The starting design was a 126-residue nanobody directed against a FeoA family protein from Thermococcaceae.

Target sequence: MERLREALPLSKAREGILRIVHIAQEDVRTLRKLVSMGIMPGRRVEVLHRFPSYVIRVGNTTVALGEEVAGKIYVAAAKGEEET

Starting nanobody sequence: QVQLVESGGGSVQAGGSLRLSCAASGNTLSTRAVGWFRQAPGKEREGVAALFSALGATYYADSVKGRFTVSLDNAKNTVYLQMNSLKPEDTALYYCAASRLWSYGNQLSPSQYDYWGQGTQVTVSA

Predicted starting complex, target first:
């Protein structure tokens, strides 16, 4: 699975600026909710806090995620890619 | 594990219509990208249409836009490709494909897809 070589779950990522590369969510309602908050592959995400829940920022939206949901969002370093 | 079986291929005169079906067994298709691809003799496999049902997103190659429609029946876990106004250039082996993960990139690229059917032949005569 070459697409996952350099990505790790958001639940294991350190604080900082990352990019969402894959989402493995299998629940339709949860997936649609993530998308409605701007959480989708290709988006830049800032991890603000990891305890007691995973608090992230995507665009102008700040979201708290539980561990199960965060564990299905795969991220990598936000290296040099266009955002706009 | 997703297994995909295409059906509905055949021969048709130019201007005609066909509907391809792709039945999936195993995991549901609603939270996956599902695509139709085609390969003519001597050519590379190319993306025709794709759907991400949970997001209401569809994608079409320019060459088929307005003529082909992709849809998903969640209850039957089956994706369809309605092909109208067929042209001889549409002659190819058509494949159904599904992704394991939702990834960034071109949803009409074969590299985005992990599960493939064996294909169904579509032949369009002048």
């Amino acid at each position: 699975m070459e697409r996952l070589r350099e990505a790790l779950p958001l639940s294991k990522a350190r604080e900082g600026i990352l990019r969402i590369v894959h989402i493995a969510q299998e629940d339709v309602r949860t997936l649609r909710k993530l998308v409605s908050m701007g959480i989708m592959p290709g988006r830049r995400v800032e991890v603000l806090h990891r305890f007691p829940s995973y608090v992230i920022r995507v665009g102008n939206t700040t979201v708290a995620l539980g561990e199960e949901v965060a564990g299905k969002i795969y991220v990598a370093a936000a290296k040099g890619e266009e955002e706009t | 594990q997703v297994q995909l079986v295409e059906s509905g291929g055949g021969s048709v005169q130019a201007g005609g219509s066909l509907r391809l079906s792709c039945a999936a067994s195993g995991n549901t298709l609603s939270t996956r990208a599902v695509g139709w691809f085609r390969q003519a003799p001597g050519k590379e496999r190319e993306g025709v249409a794709a759907l991400f049902s949970a997001l209401g997103a569809t994608y079409y190659a320019d060459s088929v836009k307005g003529r082909f429609t992709v849809s998903l029946d969640n209850a039957k876990n089956t994706v369809y490709l309605q092909m109208n106004s067929l042209k001889p250039e549409d002659t190819a082996l058509y494949y159904c494909a599904a992704s394991r993960l939702w990834s960034y990139g071109n949803q009409l690229s074969p590299s985005q897809y992990d599960y493939w059917g064996q294909g169904t032949q579509v032949t369009v005569s002048a």

Residues are numbered sequentially along each chain, not by an antibody numbering scheme. All structures and binding effects described here were computed rather than measured, and may be mistaken.

The nanobody sat across a strand and a neighbouring helix of the target. In its CDR3, W102 and Y104 formed backbone hydrogen bonds with target strand residues I23 and V21. W102 also lay against target I23, L31, V35, M40 and P41, while Y104 covered P41 and G42, and binder L101 met target L4, H22 and A24. Target R3 drew polar contacts from binder S103, Q112 and D114. From CDR1 and CDR2, T31, F52, A54 and L55 reached the helix and the loop preceding it.

Each round made substitutions in the parent sequence, meaning the best design up to that point, which was replaced only when a variant improved on it.

## Round 1: R100Y

Bearing the R100Y substitution, the nanobody was predicted to bind the target less strongly. Binder R100, in CDR3, had only grazed target R3 and L4, and the tyrosine variant could not be placed reliably. Such marginal contacts did not explain the loss, although the arginine may have supported the loop's shape.

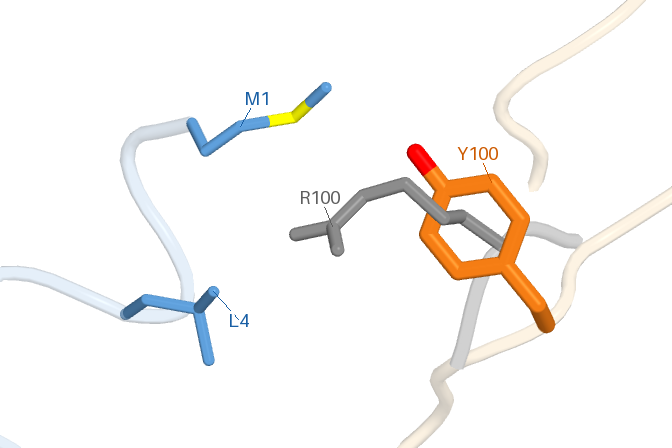
R100Y near target M1 and L4, with the variant laid onto the earlier pose; in the close-ups the old side chain is gray, the new one orange and target residues blue. In every panel, a dashed line is a polar contact in that particular model; the discussion ignores those that don't recur across predictions.

## Round 2: F52L+S103Y+Y104F

F52L+S103Y+Y104F probably made binding looser than in the parent sequence, and left the binding mode uncertain. Binder F52 had touched target L31, S103 had hydrogen-bonded to R3 and H22, and Y104 had covered P41 and G42. A tyrosine may have been too bulky for the serine's polar site, but the three effects could not be separated.

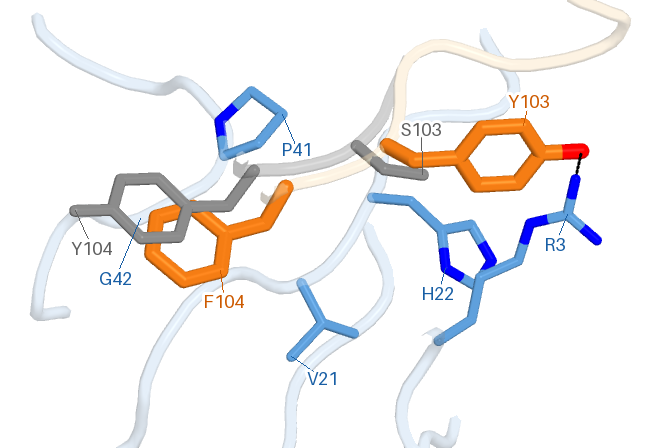
Y104F and S103Y with target R3, V21, H22, P41 and G42.

## Round 3: S30G+L101A+S103P

When S30G+L101A+S103P was made, predicted binding went down, and no dependable pose emerged. Binder S30 had merely brushed target V28. Alanine offered less surface than L101 to target L4, H22 and A24, while proline lacked the hydroxyl of S103 and would constrain the backbone between two residues paired with the target strand.

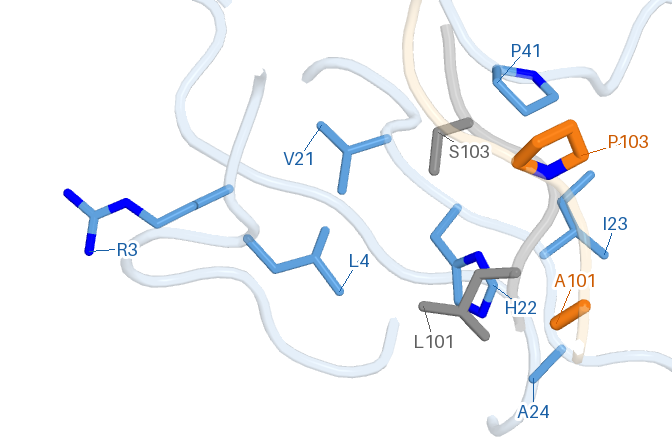
L101A and S103P with target R3, L4, H22 and A24.

## Round 4: T31V+L101I+S111Q

With T31V+L101I+S111Q, the nanobody was expected to grip the target worse, and its placement was unresolved. Valine kept the shape of binder T31 but removed a hydroxyl beside target E26, and isoleucine moved the branch point of the side chain facing H22 and A24. Either could have mattered, whereas binder S111 had scarcely reached target R3.

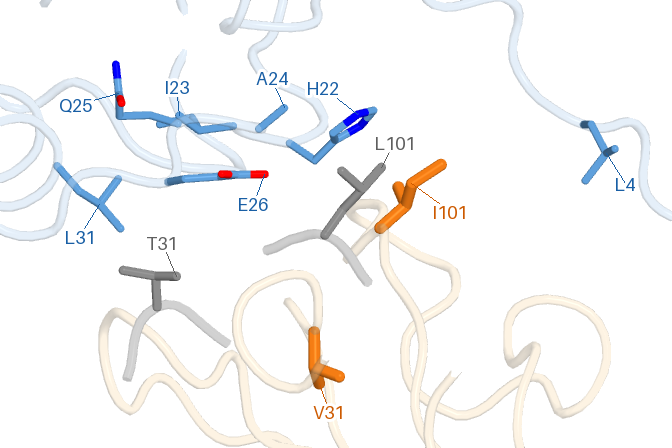
L101I and T31V with target L4, H22, A24, E26 and L31.

## Round 5: L55I+S103N+Y104V

Versus the parent sequence, the L55I+S103N+Y104V variant was probably the weaker binder, with no well-defined pose. The substitutions reshaped the contact of binder L55 with target V35 and lengthened the polar side chain facing R3 and H22. They also removed the ring over target P41, a plausible cost because aromatic faces stack well against proline.

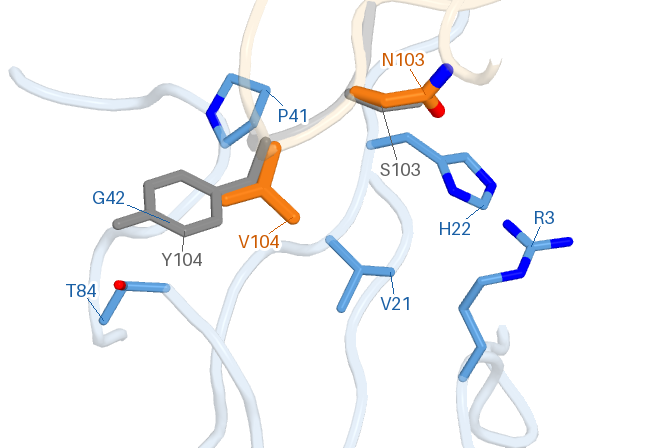
Y104V and S103N with target R3, V21, H22, P41 and G42.

## Round 6: L101Y

Carrying L101Y, the nanobody was predicted to bind more strongly, and this variant became the parent sequence. The tyrosine kept the leucine's contacts with target H22 and A24 but no longer reached L4, and binder S103 lost its hydrogen bond to H22. A gain despite these losses suggested that the flat ring fitted the histidine and alanine surface better than leucine had.

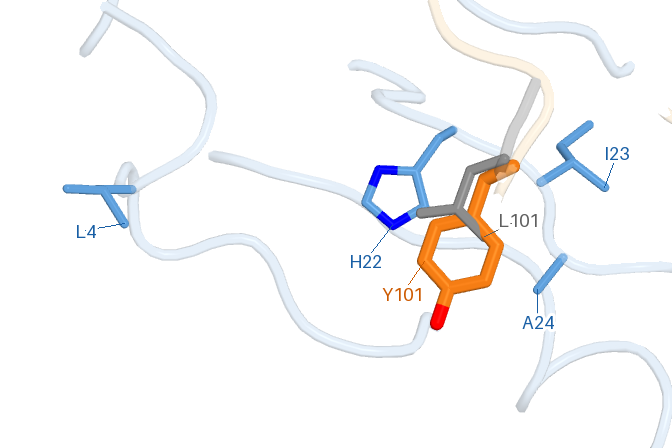
L101Y with target L4, H22, I23 and A24.

## Round 7: R100K+Y101R+Y104W

R100K+Y101R+Y104W probably loosened binding, and the complex could not be modelled with confidence. Binder R100 had no persistent target contact in this parent. Arginine at 101 replaced the ring against target H22 and A24 with a flexible, charged chain, and tryptophan enlarged the ring over P41 and G42. Their individual effects were unknown.

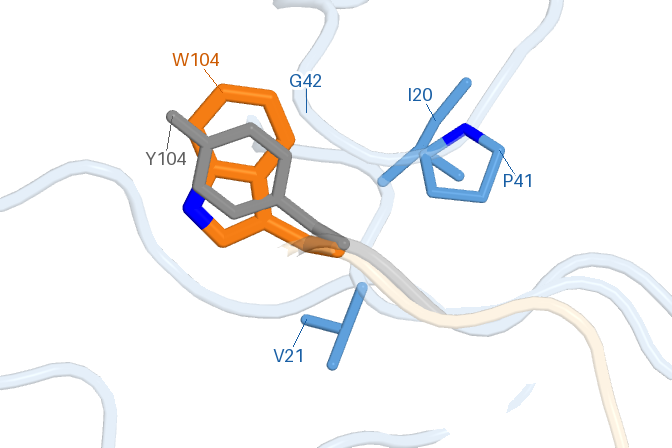
Y104W with target I20, V21, P41 and G42.

## Round 8: S30T+T31L+L55G

On introducing S30T+T31L+L55G, predicted binding fell sharply and the pose became unreliable. Binder S30 had been peripheral, but T31 had nestled among target E26, V28 and L31, where a leucine might not fit. Glycine at 55 also removed the side chain that had met target V35.

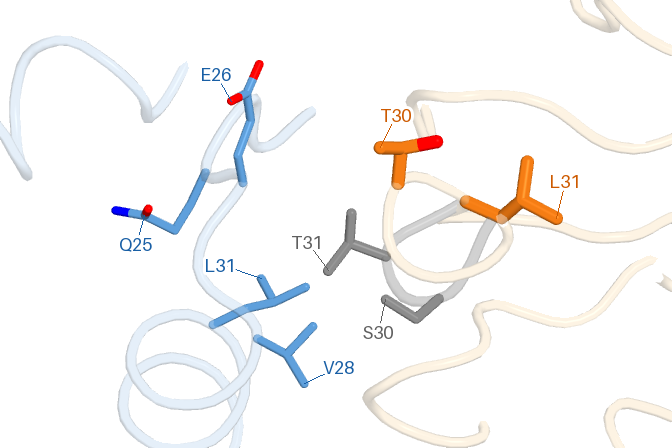
T31L and S30T with target Q25, E26, V28 and L31.

## Round 9: R32Q+Y101T+Y104L

With R32Q+Y101T+Y104L, the modelled grip on the target was far worse, and no clear binding mode remained. Binder R32, in CDR1, had formed a salt bridge with target E26 that neutral glutamine could not reproduce. The rings facing target H22 and P41 were removed at the same time, so the loss had several possible sources.

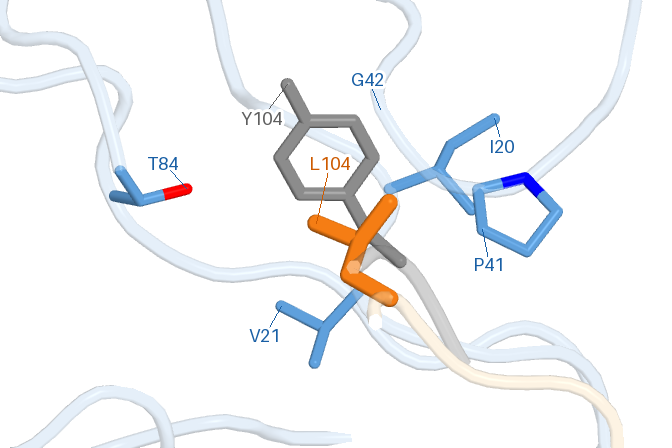
Y104L with target I20, V21, P41 and G42.

## Round 10: S30T+L55I+Y101S

Relative to the parent sequence, S30T+L55I+Y101S probably gave a weaker binder, whose position was uncertain. The changes at binder 30 and 55, beside target V28 and V35, were chemically modest. Serine at 101 gave up most of the surface presented to target H22 and A24, making it a likely though unproven cause.

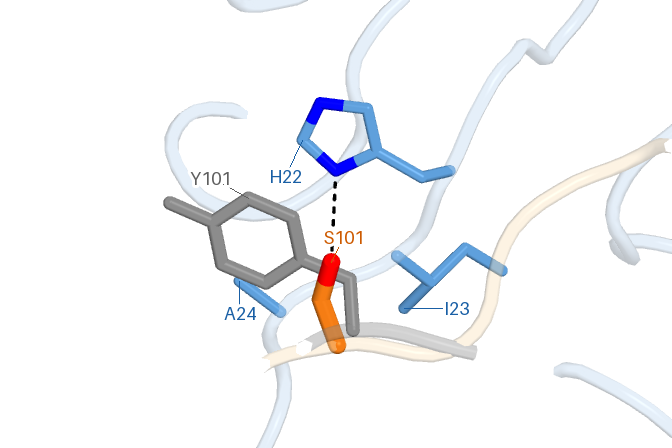
Y101S with target H22, I23 and A24.

## Round 11: T31L

Bearing T31L alone, the nanobody was predicted to bind much less strongly and could not be positioned reliably. This substitution was therefore sufficient for a large loss like that of round 8. Although target V28 and L31 are hydrophobic, the site also includes E26, and it apparently suited a compact, partly polar threonine better than a longer hydrocarbon.

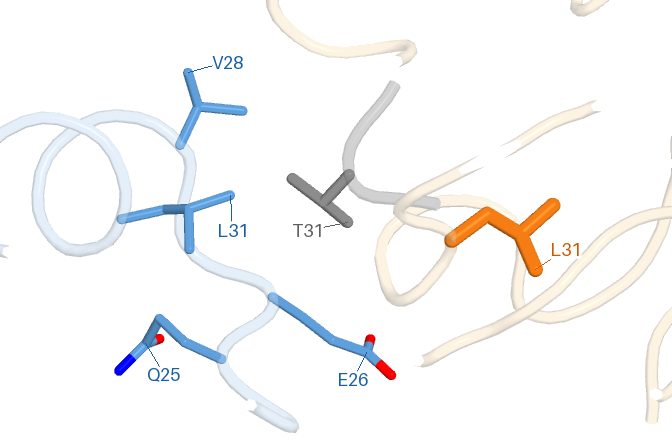
T31L near target E26, V28 and L31, with the variant laid onto the earlier pose.

## Round 12: S111L

S111L was probably indistinguishable in binding from the parent sequence, and was not carried forward. Neither serine nor leucine at this CDR3 position held a lasting contact with the target, so the added hydrophobic surface presumably had nothing to bury itself against.

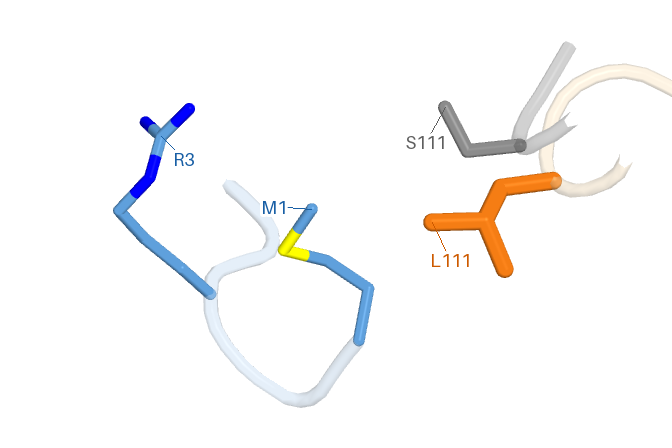
S111L with target M1 and R3.

## Round 13: A33P+A54V+Y104W

When A33P+A54V+Y104W was made, predicted binding rose substantially, and all three substitutions entered the parent sequence. Binder W104 retained the backbone hydrogen bond to target V21 and the contacts with P41 and G42, and additionally reached R19. Binder V54 lay against target L31 and R32, replacing the alanine's backbone hydrogen bond to that arginine, while binder F52 lost touch with L31. Position 33 made no stable contact before or after, though proline may have stiffened CDR1. The gain could not be assigned to one change.

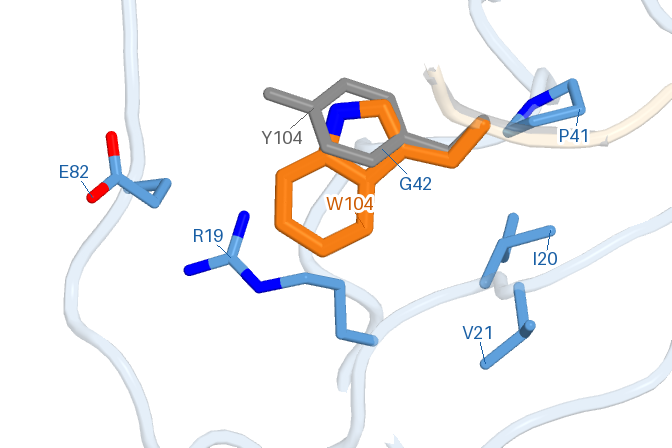
Y104W with target R19, V21, P41 and G42.

## Round 14: T31D+S103W+W104N

With T31D+S103W+W104N, the nanobody was expected to hold the target far less well, and its pose was indeterminate. In this parent, binder T31 hydrogen-bonded to target E26, which would tend to repel an aspartate. Tryptophan added bulk where S103 had only skimmed target V21, H22 and P41, and asparagine removed the ring spanning R19, P41 and G42.

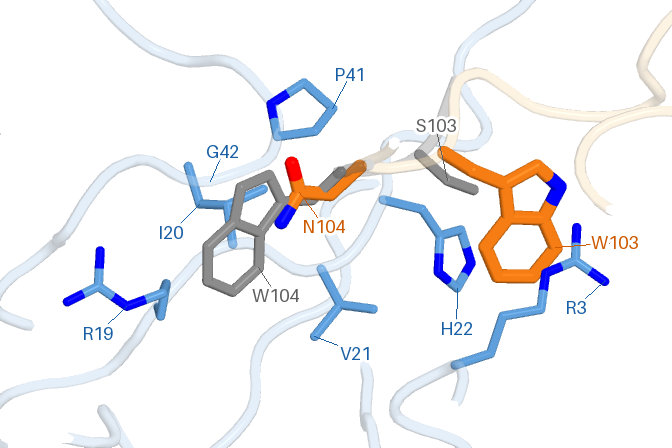
W104N and S103W with target R19, V21, H22, P41 and G42.

## Round 15: V54A+W104Y+Q107K

Against the parent sequence, V54A+W104Y+Q107K was probably the stronger binder, and it became the new parent. Binder A54 regained its backbone hydrogen bond to target R32 and touched V28, while F52 returned to target L31. Y104 still covered target P41 and G42, but without the R19 contact or the V21 hydrogen bond. Neither glutamine nor lysine at 107 engaged the target steadily.

Since two substitutions were reversions, this design differed from that of round 6 only by A33P+Q107K. That pair thus improved the prediction without V54 or W104, by a route the contacts did not reveal.

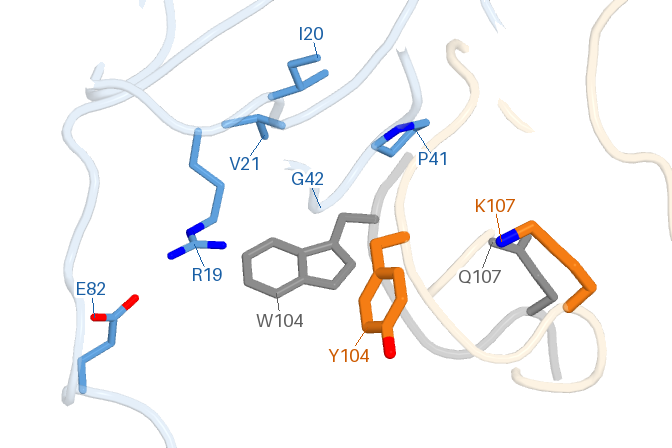
W104Y and Q107K with target R19, V21, P41 and G42.

## Round 16: R32F+A54S+Y101F

Bearing R32F+A54S+Y101F, the nanobody was predicted to bind far more weakly, with no trustworthy pose. Phenylalanine at binder 32 could not form the salt bridge to target E26, and serine added polarity beside target V28. Position 101 kept its ring but lost its hydroxyl, a change whose own effect remained unknown.

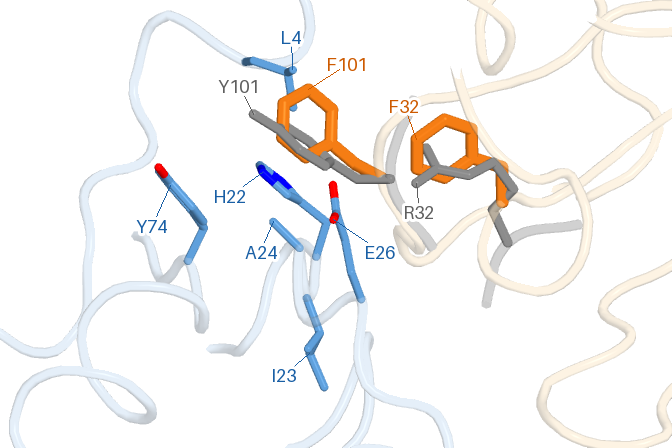
Y101F and R32F with target H22, A24 and E26.

## Round 17: T31R+A54E+Y104K

T31R+A54E+Y104K probably made binding much looser, and the arrangement of the complex was left in doubt. Long, charged side chains replaced two small binder residues near target V28 and the ring over P41 and G42. Burying charges against these nonpolar surfaces would be costly, even with target E26 and R32 nearby as possible partners.

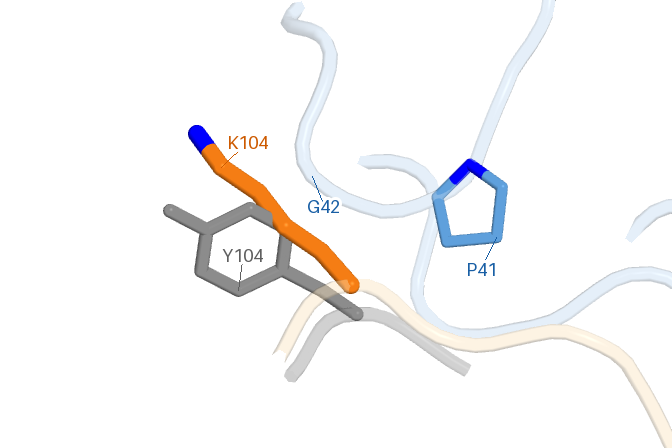
Y104K near target P41 and G42, with the variant laid onto the earlier pose.

## Round 18: T31I

When T31I was introduced, predicted binding went down. The isoleucine still touched target E26 but lost the threonine's contacts with V28 and L31. Together with T31L, this suggested that a larger hydrophobic residue could not settle into the site, even when it shared threonine's branching.

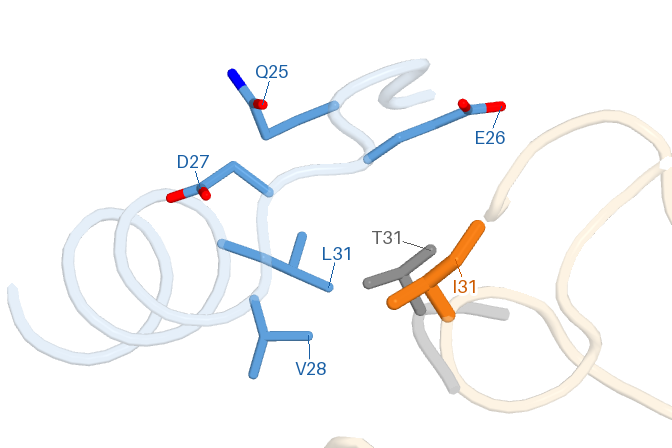
T31I with target E26, V28 and L31.

## Round 19: Y101R+W102F+S103W

With Y101R+W102F+S103W, the computed grip was far worse, and no pose could be assigned with confidence. Binder W102 had filled the hydrophobic patch of target I23, L31, V35, M40 and P41, which phenylalanine would cover less fully. Its neighbours simultaneously lost the ring against target H22 and gained bulk at 103, so its contribution was not isolated.

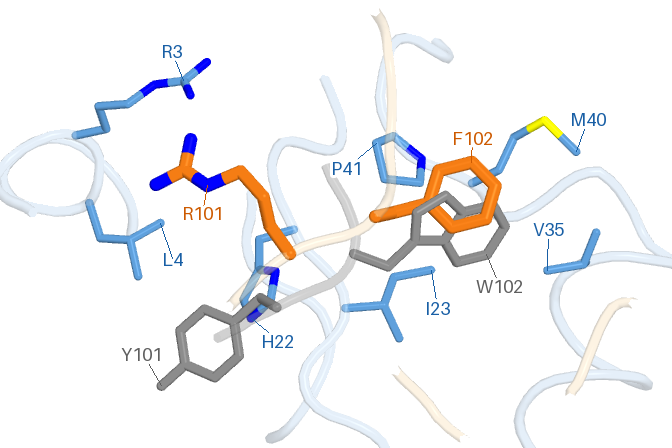
W102F and Y101R with target H22, I23, V35, M40 and P41.

## The final design and the target's preferences

The best design overall was that of round 15, which carried A33P+L101Y+Q107K. It was predicted to bind far better than the starting nanobody, and its interface was modelled with confidence.

Final sequence: QVQLVESGGGSVQAGGSLRLSCAASGNTLSTRPVGWFRQAPGKEREGVAALFSALGATYYADSVKGRFTVSLDNAKNTVYLQMNSLKPEDTALYYCAASRYWSYGNKLSPSQYDYWGQGTQVTVSA

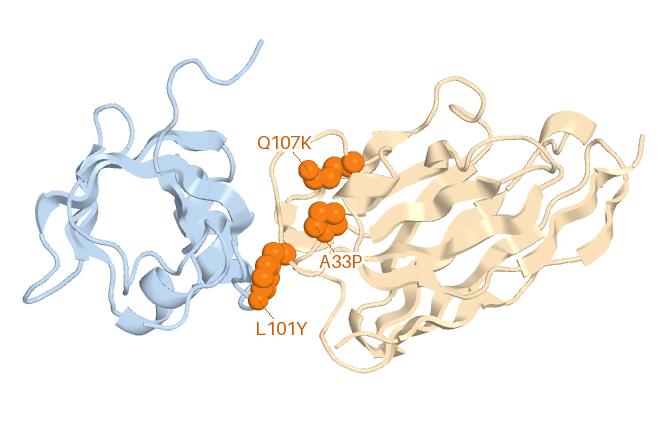
The whole final complex, with the target in pale blue, the binder in pale orange and the side chains that differ from the start as orange spheres.

The predictions favored an aromatic CDR3 along the target strand. Binder W102 occupied the hydrophobic patch between strand and helix while pairing its backbone with target I23. Tyrosine at 101, the only individually demonstrated gain, faced target H22 and A24, and either tyrosine or tryptophan at 104 covered P41 and G42. Around the helix, the favored arrangement was a compact threonine at binder 31, an arginine at 32 to pair with target E26, a small residue at 54, and hydrophobic F52 and L55 against target L31 and V35. P33 and K107 were favored together despite lying outside the contact surface.

The clearest changes to avoid were larger hydrophobic residues at binder 31 and tyrosine at 100. Variants that removed the ring at 101 or 104, altered S103 or W102, or gave up binder R32 were also predicted to bind less well, although that evidence came only from combined substitutions.